Designing a minibinder against glutaminase

This site on glutaminase poses a mixed chemical problem: charged side chains and exposed strand backbone lie beside aromatic and aliphatic surfaces, so a binder must cover nonpolar patches while finding partners for the polar groups it buries.

Target sequence: MLRQAKGGGGSPAPAKGAHNGTVTDASTTTGLLRAARERLAGSPRERLGEWTQGRRILGIGRTPRIVPVADAWHVGALLIGDDRVFATGEVLRARQDAIRGYTAEAQRARFERASAAFRGGFAEGEVLHLGWTEMDAAAVDRGESTGILSLVNGVPHVAWSATGPPRPLADYLDDMLSLR

Starting design, a helical minibinder of 69 residues: MGEALREFMAYIAKYSPETRRKMEEALREGLERGDHELFRLKMIDYASDYDEVAEEILYMAYLEARRAR

In silico complex, binder last:
């Protein structure tokens, strides 16, 4: 760590101020998300659902429902709220119709979740997210990993695909936001 | 055809020919109207296993095809 270009008062401790992560909005996960929120302002949001414990509706022996619990901008694998960020999970449209899946068991199960969302207060045809995971972006900036967010050599990354390599978050956000 | 579109074609290959045709039509219609949301909403309805992986495959395919026009 010898300072080659410098001679004045050279204390090694101040030189460590050149620590990785020179703070700019573009260099941190929280900064990139804040910038994304500014670009997303005024855009439509989608609601996040959660299975109920079946208790507050009517109070007795209720079929479980999926009720809305938050909203966020849907940006690829990310759900970006005002102060929160989530990894998306399953994406559904709420449906009232009792369509008999004359098809595979997977389609019936998917329809049952869509129906549960309709019963839980989502509008017919409304897009919702289920099985999402909330992530702590500030923890990533401290060197932790959370859900699909991490640092790779100090650079924010997102694991947007189960099969592909993580991408730099800045590039990912630019790509996804350009679709809008 | 670029990599993202090949990945989309591979993804829909697991569906019946009729469903694949609808999925391809949804992409084409979305591109013609400049309406990625229309493409997405139809795919959410047509797919039996739509999740975050499918969502990304669709986004990347649409983006690539739009840029190629």
């Amino acid at each position: 760590m010898l300072r080659q270009a410098k001679g004045g008062g050279g204390s090694p401790a101040p030189a460590k101020g050149a620590h990785n992560g020179t703070v700019t909005d573009a260099s941190t996960t929280t900064g990139l998300l804040r910038a994304a929120r500014e670009r997303l302002a005024g855009s439509p949001r989608e609601r996040l659902g959660e299975w109920t414990q079946g208790r507050r509706i009517l109070g007795i022996g209720r079929t479980p429902r999926i009720v809305p619990v938050a909203d966020a901008w849907h940006v690829g694998a990310l759900l970006i709220g005002d102060d929160r960020v989530f990894a998306t999970g399953e994406v559904l449209r709420a449906r009232q119709d009792a369509i008999r899946g004359y098809t595979a068991e997977a389609q019936r199960a998917r329809f049952e979740r869509a129906s549960a969302a309709f019963r839980g207060g989502f509008a017919e045809g409304e897009v919702l997210h289920l099985g999402w995971t909330e992530m702590d972006a500030a923890a990533v900036d401290r060197g932790e990993s959370t859900g699909i967010l991490s640092l790779v050599n100090g650079v924010p990354h997102v694991a947007w695909s189960a099969t592909g390599p993580p991408r730099p978050l800045a590039d990912y956000l630019d790509d996804m936001l350009s679709l809008r | 055809m670029g990599e993202a579109l090949r990945e989309f074609m591979a993804y829909i290959a697991k569906y019946s020919p009729e469903t694949r045709r609808k999925m391809e039509e949804a992409l084409r219609e979305g591109l013609e109207r400049g309406d990625h949301e229309l493409f997405r909403l139809k795919m959410i309805d047509y797919a039996s296993d739509y999740d975050e992986v499918a969502e990304e495959i669709l986004y990347m395919a649409y983006l690539e095809a739009r840029r190629a026009r």

All structures and mutation effects here are computed, not measured. Each design mutates the best binder so far, called the working design.

What does E56H do in the binder's fourth helix? Predicted affinity is much higher, and this becomes the working design. His56 keeps the glutamate's packing against target Trp160 but loses its hydrogen bond to Tyr172. Elsewhere, binder His36 reaches target Leu179, and binder Tyr59 hydrogen-bonds to target Ser178. Removing a negative charge from aromatic surroundings may lower the cost of shedding water.

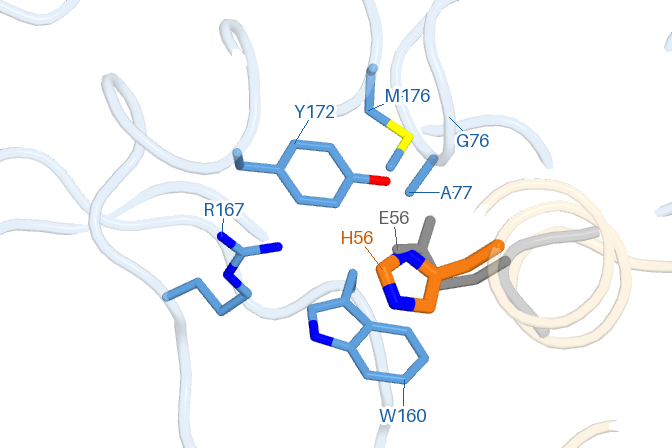
E56H near target Trp160, Tyr172 and Met176, with the old side chain gray, the new one orange and target residues blue. Dashes in these pictures mark polar contacts in a single prediction; the text follows the consensus of the predictions, so the two can differ.

How does I44V+M60I fare? Predicted affinity is much lower. Val44, in the binder's third helix, retains isoleucine's contacts with target Val91, Leu92, Arg93 and Arg110, while binder position 60 loses its faint contact with target Met176. Hydrogen bonds to target Arg93 and Ser178 disappear elsewhere. Shorter side chains may loosen the fit, though neither mutation is tested alone.

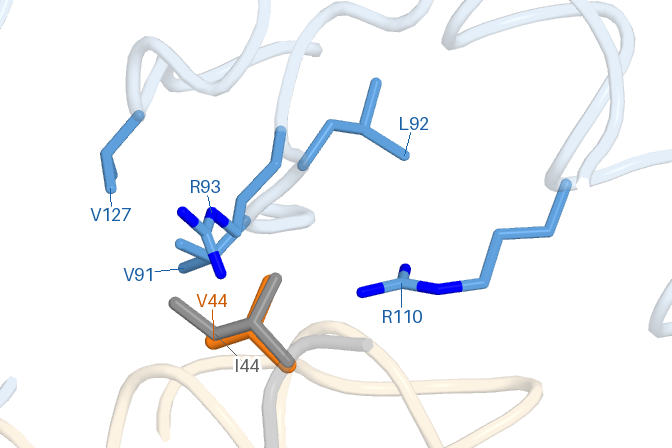
I44V beside target Val91, Leu92, Arg93 and Arg110.

What follows from D49A+D51L in the loop between these helices? Predicted affinity is much lower, and the binder can no longer be placed reliably. The aspartates only graze target Arg110 and Gly89, so their contacts do not explain the loss. One or both may support the loop's shape.

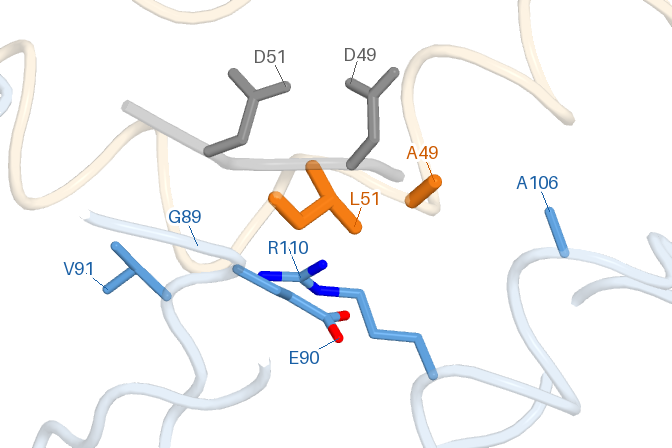
D49A+D51L with target Gly89, Glu90 and Arg110.

How does S48E+H56F compare with the working design? Its predicted affinity is lower. In the binder's loop, Glu48 adds target Ala106 to serine's contact with Gln107. Binder Phe56 spreads beyond target Trp160 to Arg167, Tyr172 and Met176. Broader contact is evidently not enough; the added charge or the loss of histidine's polar ring could be responsible.

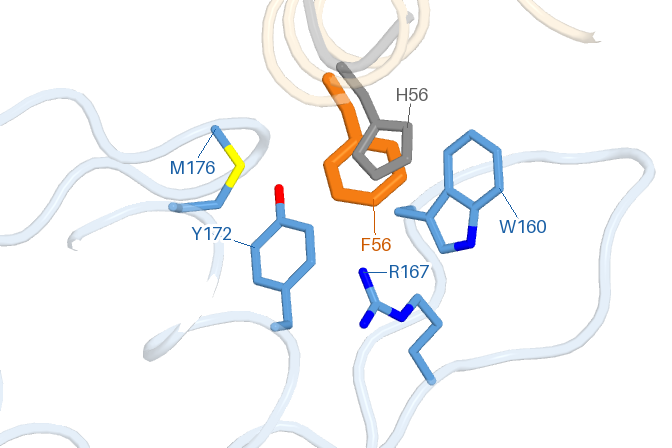
H56F among target Trp160, Arg167, Tyr172 and Met176.

What about H56Y alone? This design has much lower predicted affinity. Binder Tyr56 keeps the contact with target Trp160 and adds Met176, which offers no clear explanation. Together with the phenylalanine result, it suggests that this spot suits a smaller ring, and the binder keeps His56.

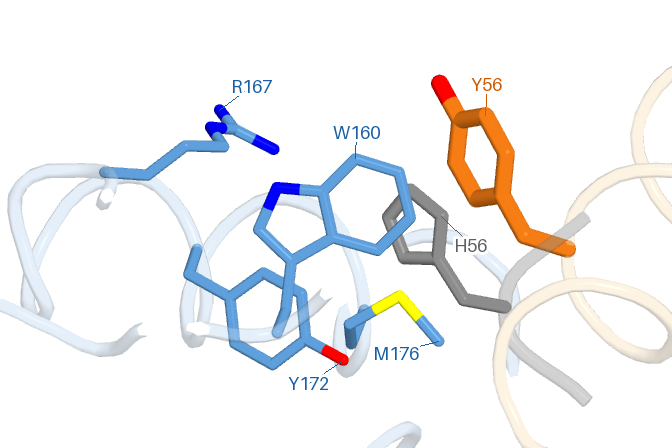
H56Y among target Trp160, Arg167, Tyr172 and Met176.

What happens with R40Y+H56E? Predicted affinity is much lower, and no dependable bound arrangement emerges. Binder position 56 returns to the less favored glutamate. In the third helix, tyrosine replaces binder Arg40, which forms a salt bridge with target Glu46 and a hydrogen bond to His74. Since the starting design docks with Glu56, losing the arginine probably adds to the damage.

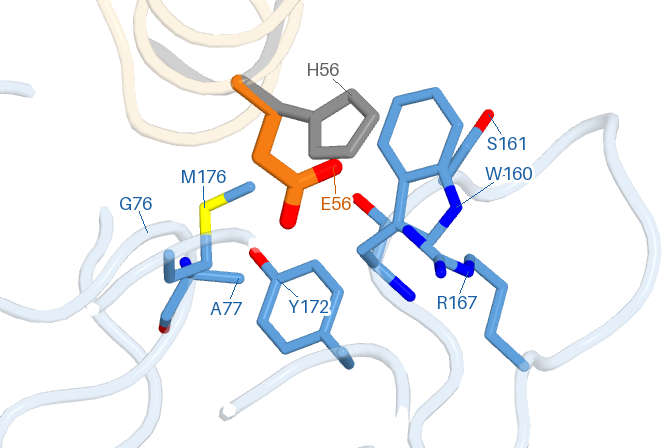
H56E near target Trp160 and Tyr172, with the variant laid onto the earlier design's pose.

Where does E52D+L63P, in the fourth helix, leave the binder? Predicted affinity is much lower. Binder Asp52 keeps the contact with target Ala77, adding Thr88 and a backbone hydrogen bond with Gly89. Binder Pro63 still meets target Leu179, but binder His36 leaves that residue, and binder Tyr59 loses hydrogen bonds to target Asp175 and Ser178. Proline lacks a backbone amide hydrogen and may distort the helix, although its effect is not isolated.

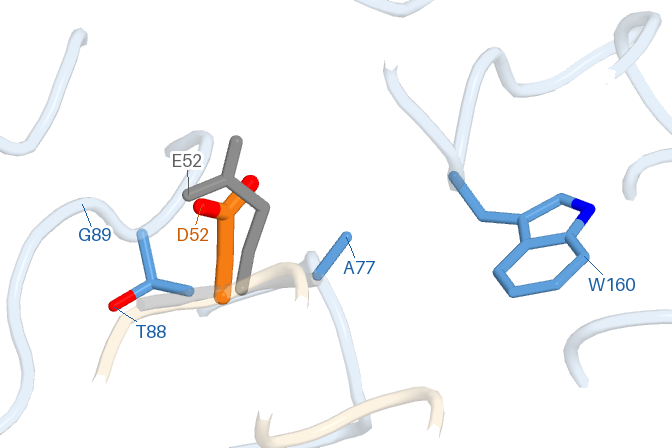
E52D beside target Ala77, Thr88 and Gly89.

What is the effect of E55S+Y59G in the same helix? Predicted affinity is higher, and both mutations are carried forward. Where binder Glu55 rests against target His74, Ser55 hydrogen-bonds to it and touches Gly76. Binder Gly59 gives up tyrosine's packing and hydrogen bonds along the target helix, only brushing Leu179. Meanwhile, binder Ile44, His56 and Leu63 gain contacts with target Val127, Met176 and Asp175, respectively. The smaller pair may let their neighbors settle closer.

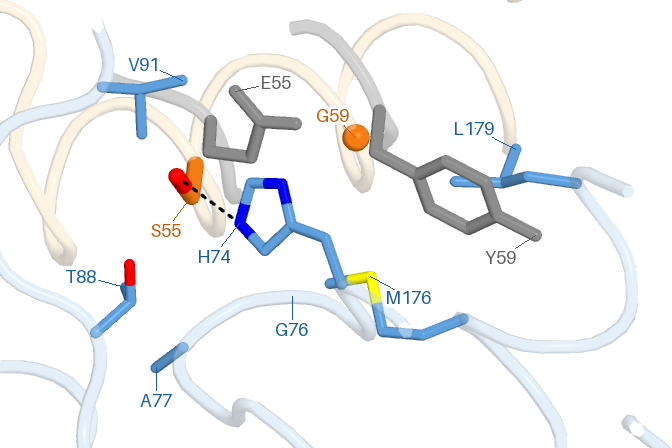
E55S+Y59G with target His74, Gly76, Met176 and Leu179.

How does E7R+E52R perform? It gives higher predicted affinity and becomes the working design. Arg7, in the binder's first helix, lies against target Trp160, which glutamate scarcely reaches. Binder Arg52 extends its packing from target Ala77 to Thr88 and Ile148, and hydrogen-bonds with the backbone of Thr88 and, through its own backbone, Gly89. Arginine's long stem and polar tip plausibly suit such mixed surfaces, but the credit belongs to the pair.

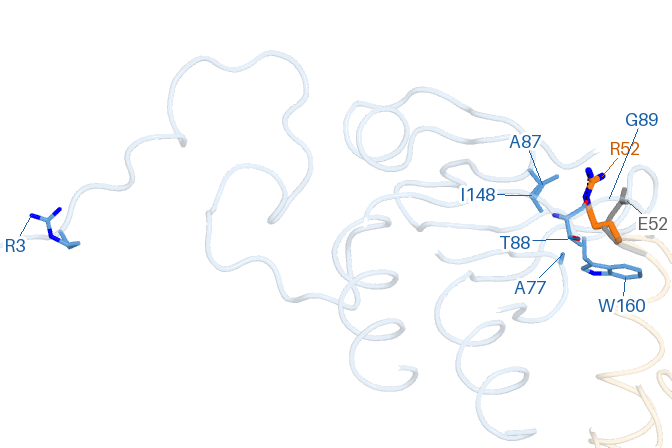
E52R near target Ala77, Thr88, Gly89 and Ile148.

What does D45Y do in the third helix? Predicted affinity is essentially unchanged, so the working design stands. Binder Asp45 forms salt bridges with target Arg93 and Arg95, whereas tyrosine only skims them. A regained backbone hydrogen bond from binder Leu41 to target Arg93 may compensate, or the salt bridges may contribute little.

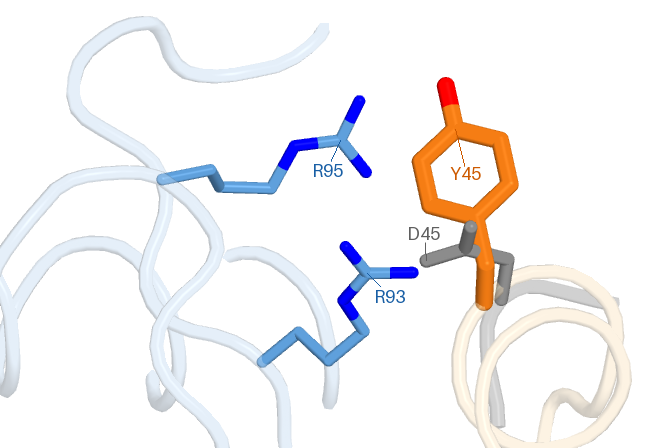
D45Y beside target Arg93 and Arg95.

How does the loop mutation D51T turn out? Predicted affinity stays about level, and the mutation is not kept. Binder Asp51 grazes target Gly89 and Glu90, and threonine grazes only Gly89. Aspartate thus seems dispensable here, suggesting that the earlier loop design suffers from its leucine, its alanine or both.

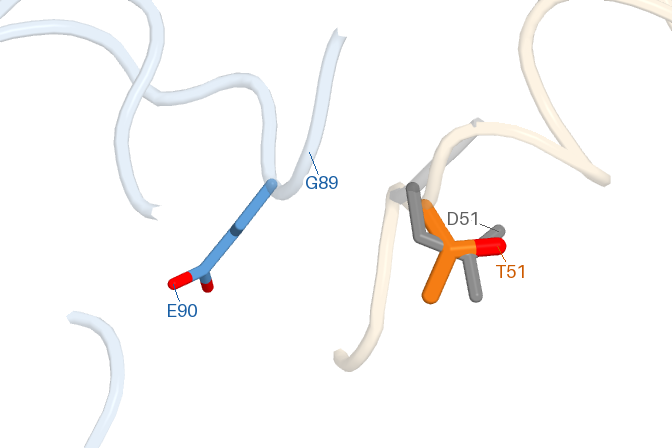
D51T beside target Gly89 and Glu90.

What comes of V53E in the fourth helix? There is little change in predicted affinity, and valine stays. Binder Glu53 keeps valine's packing against target Trp160 and Ser161 and adds a hydrogen bond to Ser161. That bond may only repay the cost of partly burying a charge.

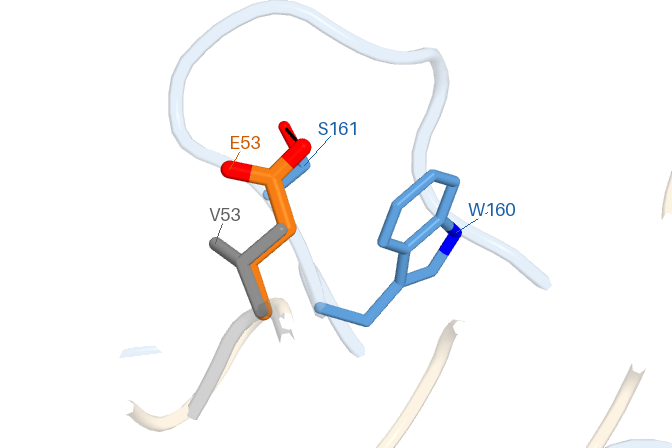
V53E beside target Trp160 and Ser161.

How does A4I+M60R compare? Predicted affinity is lower. Position 4, in the binder's first helix, has no lasting target contact either way. Binder Met60 rests on target Asp175 and Met176; arginine keeps the latter contact and forms a salt bridge with Asp175, but approaches target Arg167. Repulsion may outweigh the new pairing, though an effect of Ile4 on the binder's fold remains possible.

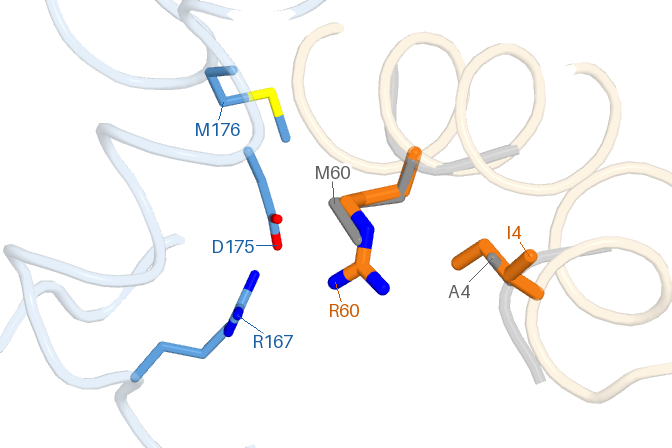
A4I+M60R with target Arg167, Asp175 and Met176.

And S48D+M60E? Predicted affinity is about the same, and neither mutation is adopted. Binder Glu60 mirrors the arginine, pairing with target Arg167 while approaching the like charge of Asp175. Binder Asp48 loosens serine's contacts with target Ala106 and Gln107. Either charge at binder position 60 appears to bring repulsion along with attraction.

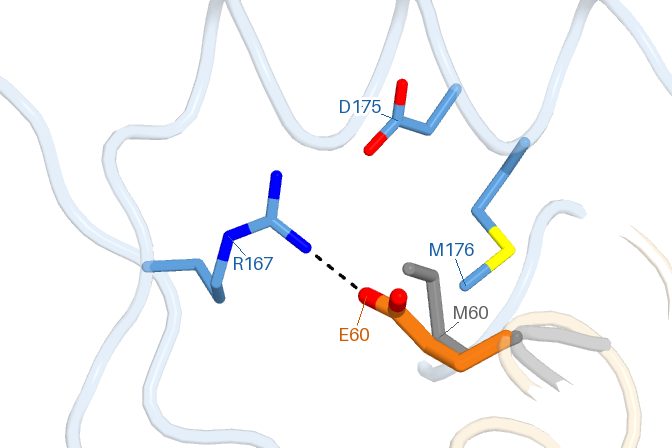
M60E near target Arg167, Asp175 and Met176.

What results from H36Y+I44W in the third helix? The design has lower predicted affinity. Binder Tyr36 touches target Leu179 as histidine does. Binder Trp44 still meets target Val91, Arg93 and Val127 but loses Leu92, and the backbone hydrogen bonds from binder positions 44 and 47 to target Arg110 vanish. The bulky indole is the likelier cause, although the mutations are not separated.

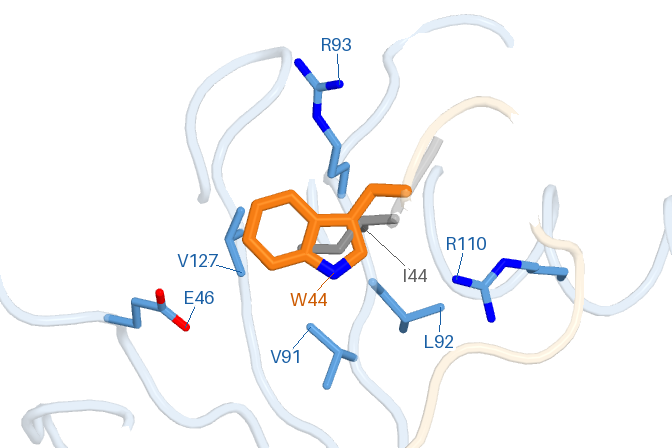
I44W with target Val91, Leu92, Arg93, Arg110 and Val127.

The best design overall carries E7R+E52R+E55S+E56H+Y59G, with a confidently modelled interface and much higher predicted affinity than the start.

Final sequence: MGEALRRFMAYIAKYSPETRRKMEEALREGLERGDHELFRLKMIDYASDYDRVASHILGMAYLEARRAR

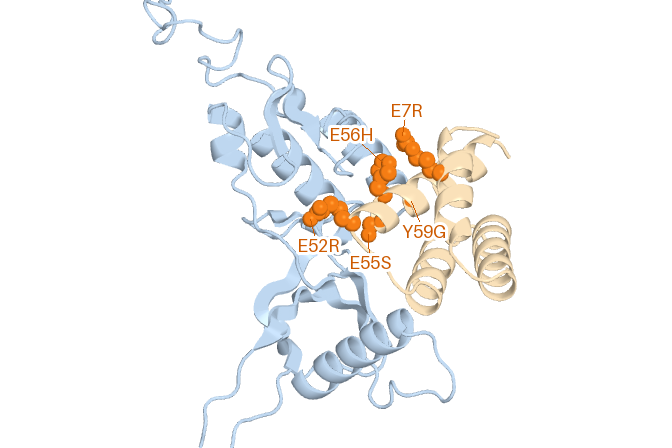
The whole final complex, with the target pale blue, the binder pale orange and side chains that differ from the start as orange spheres.

The predictions favor, most clearly, a compact, polar ring at binder position 56, where histidine meets target Trp160, Tyr172 and Met176. They also favor a medium-sized aliphatic residue, Ile44, against the target strand from Val91 to Arg93, and a positive Arg40 opposite target Glu46, though evidence for each comes from paired mutations. Also supported as pairs are the binder's small Ser55 and Gly59, near target His74 and Leu179, and its long Arg7 and Arg52, reaching target Trp160 and Thr88. Neutral methionine serves at binder position 60, between opposite target charges.

The predictions argue against glutamate or larger rings at binder position 56 and, less directly, against shrinking or enlarging Ile44, placing proline in the fourth helix, or making both loop aspartates nonpolar. On this target, an added contact or salt bridge does not by itself mean higher predicted affinity.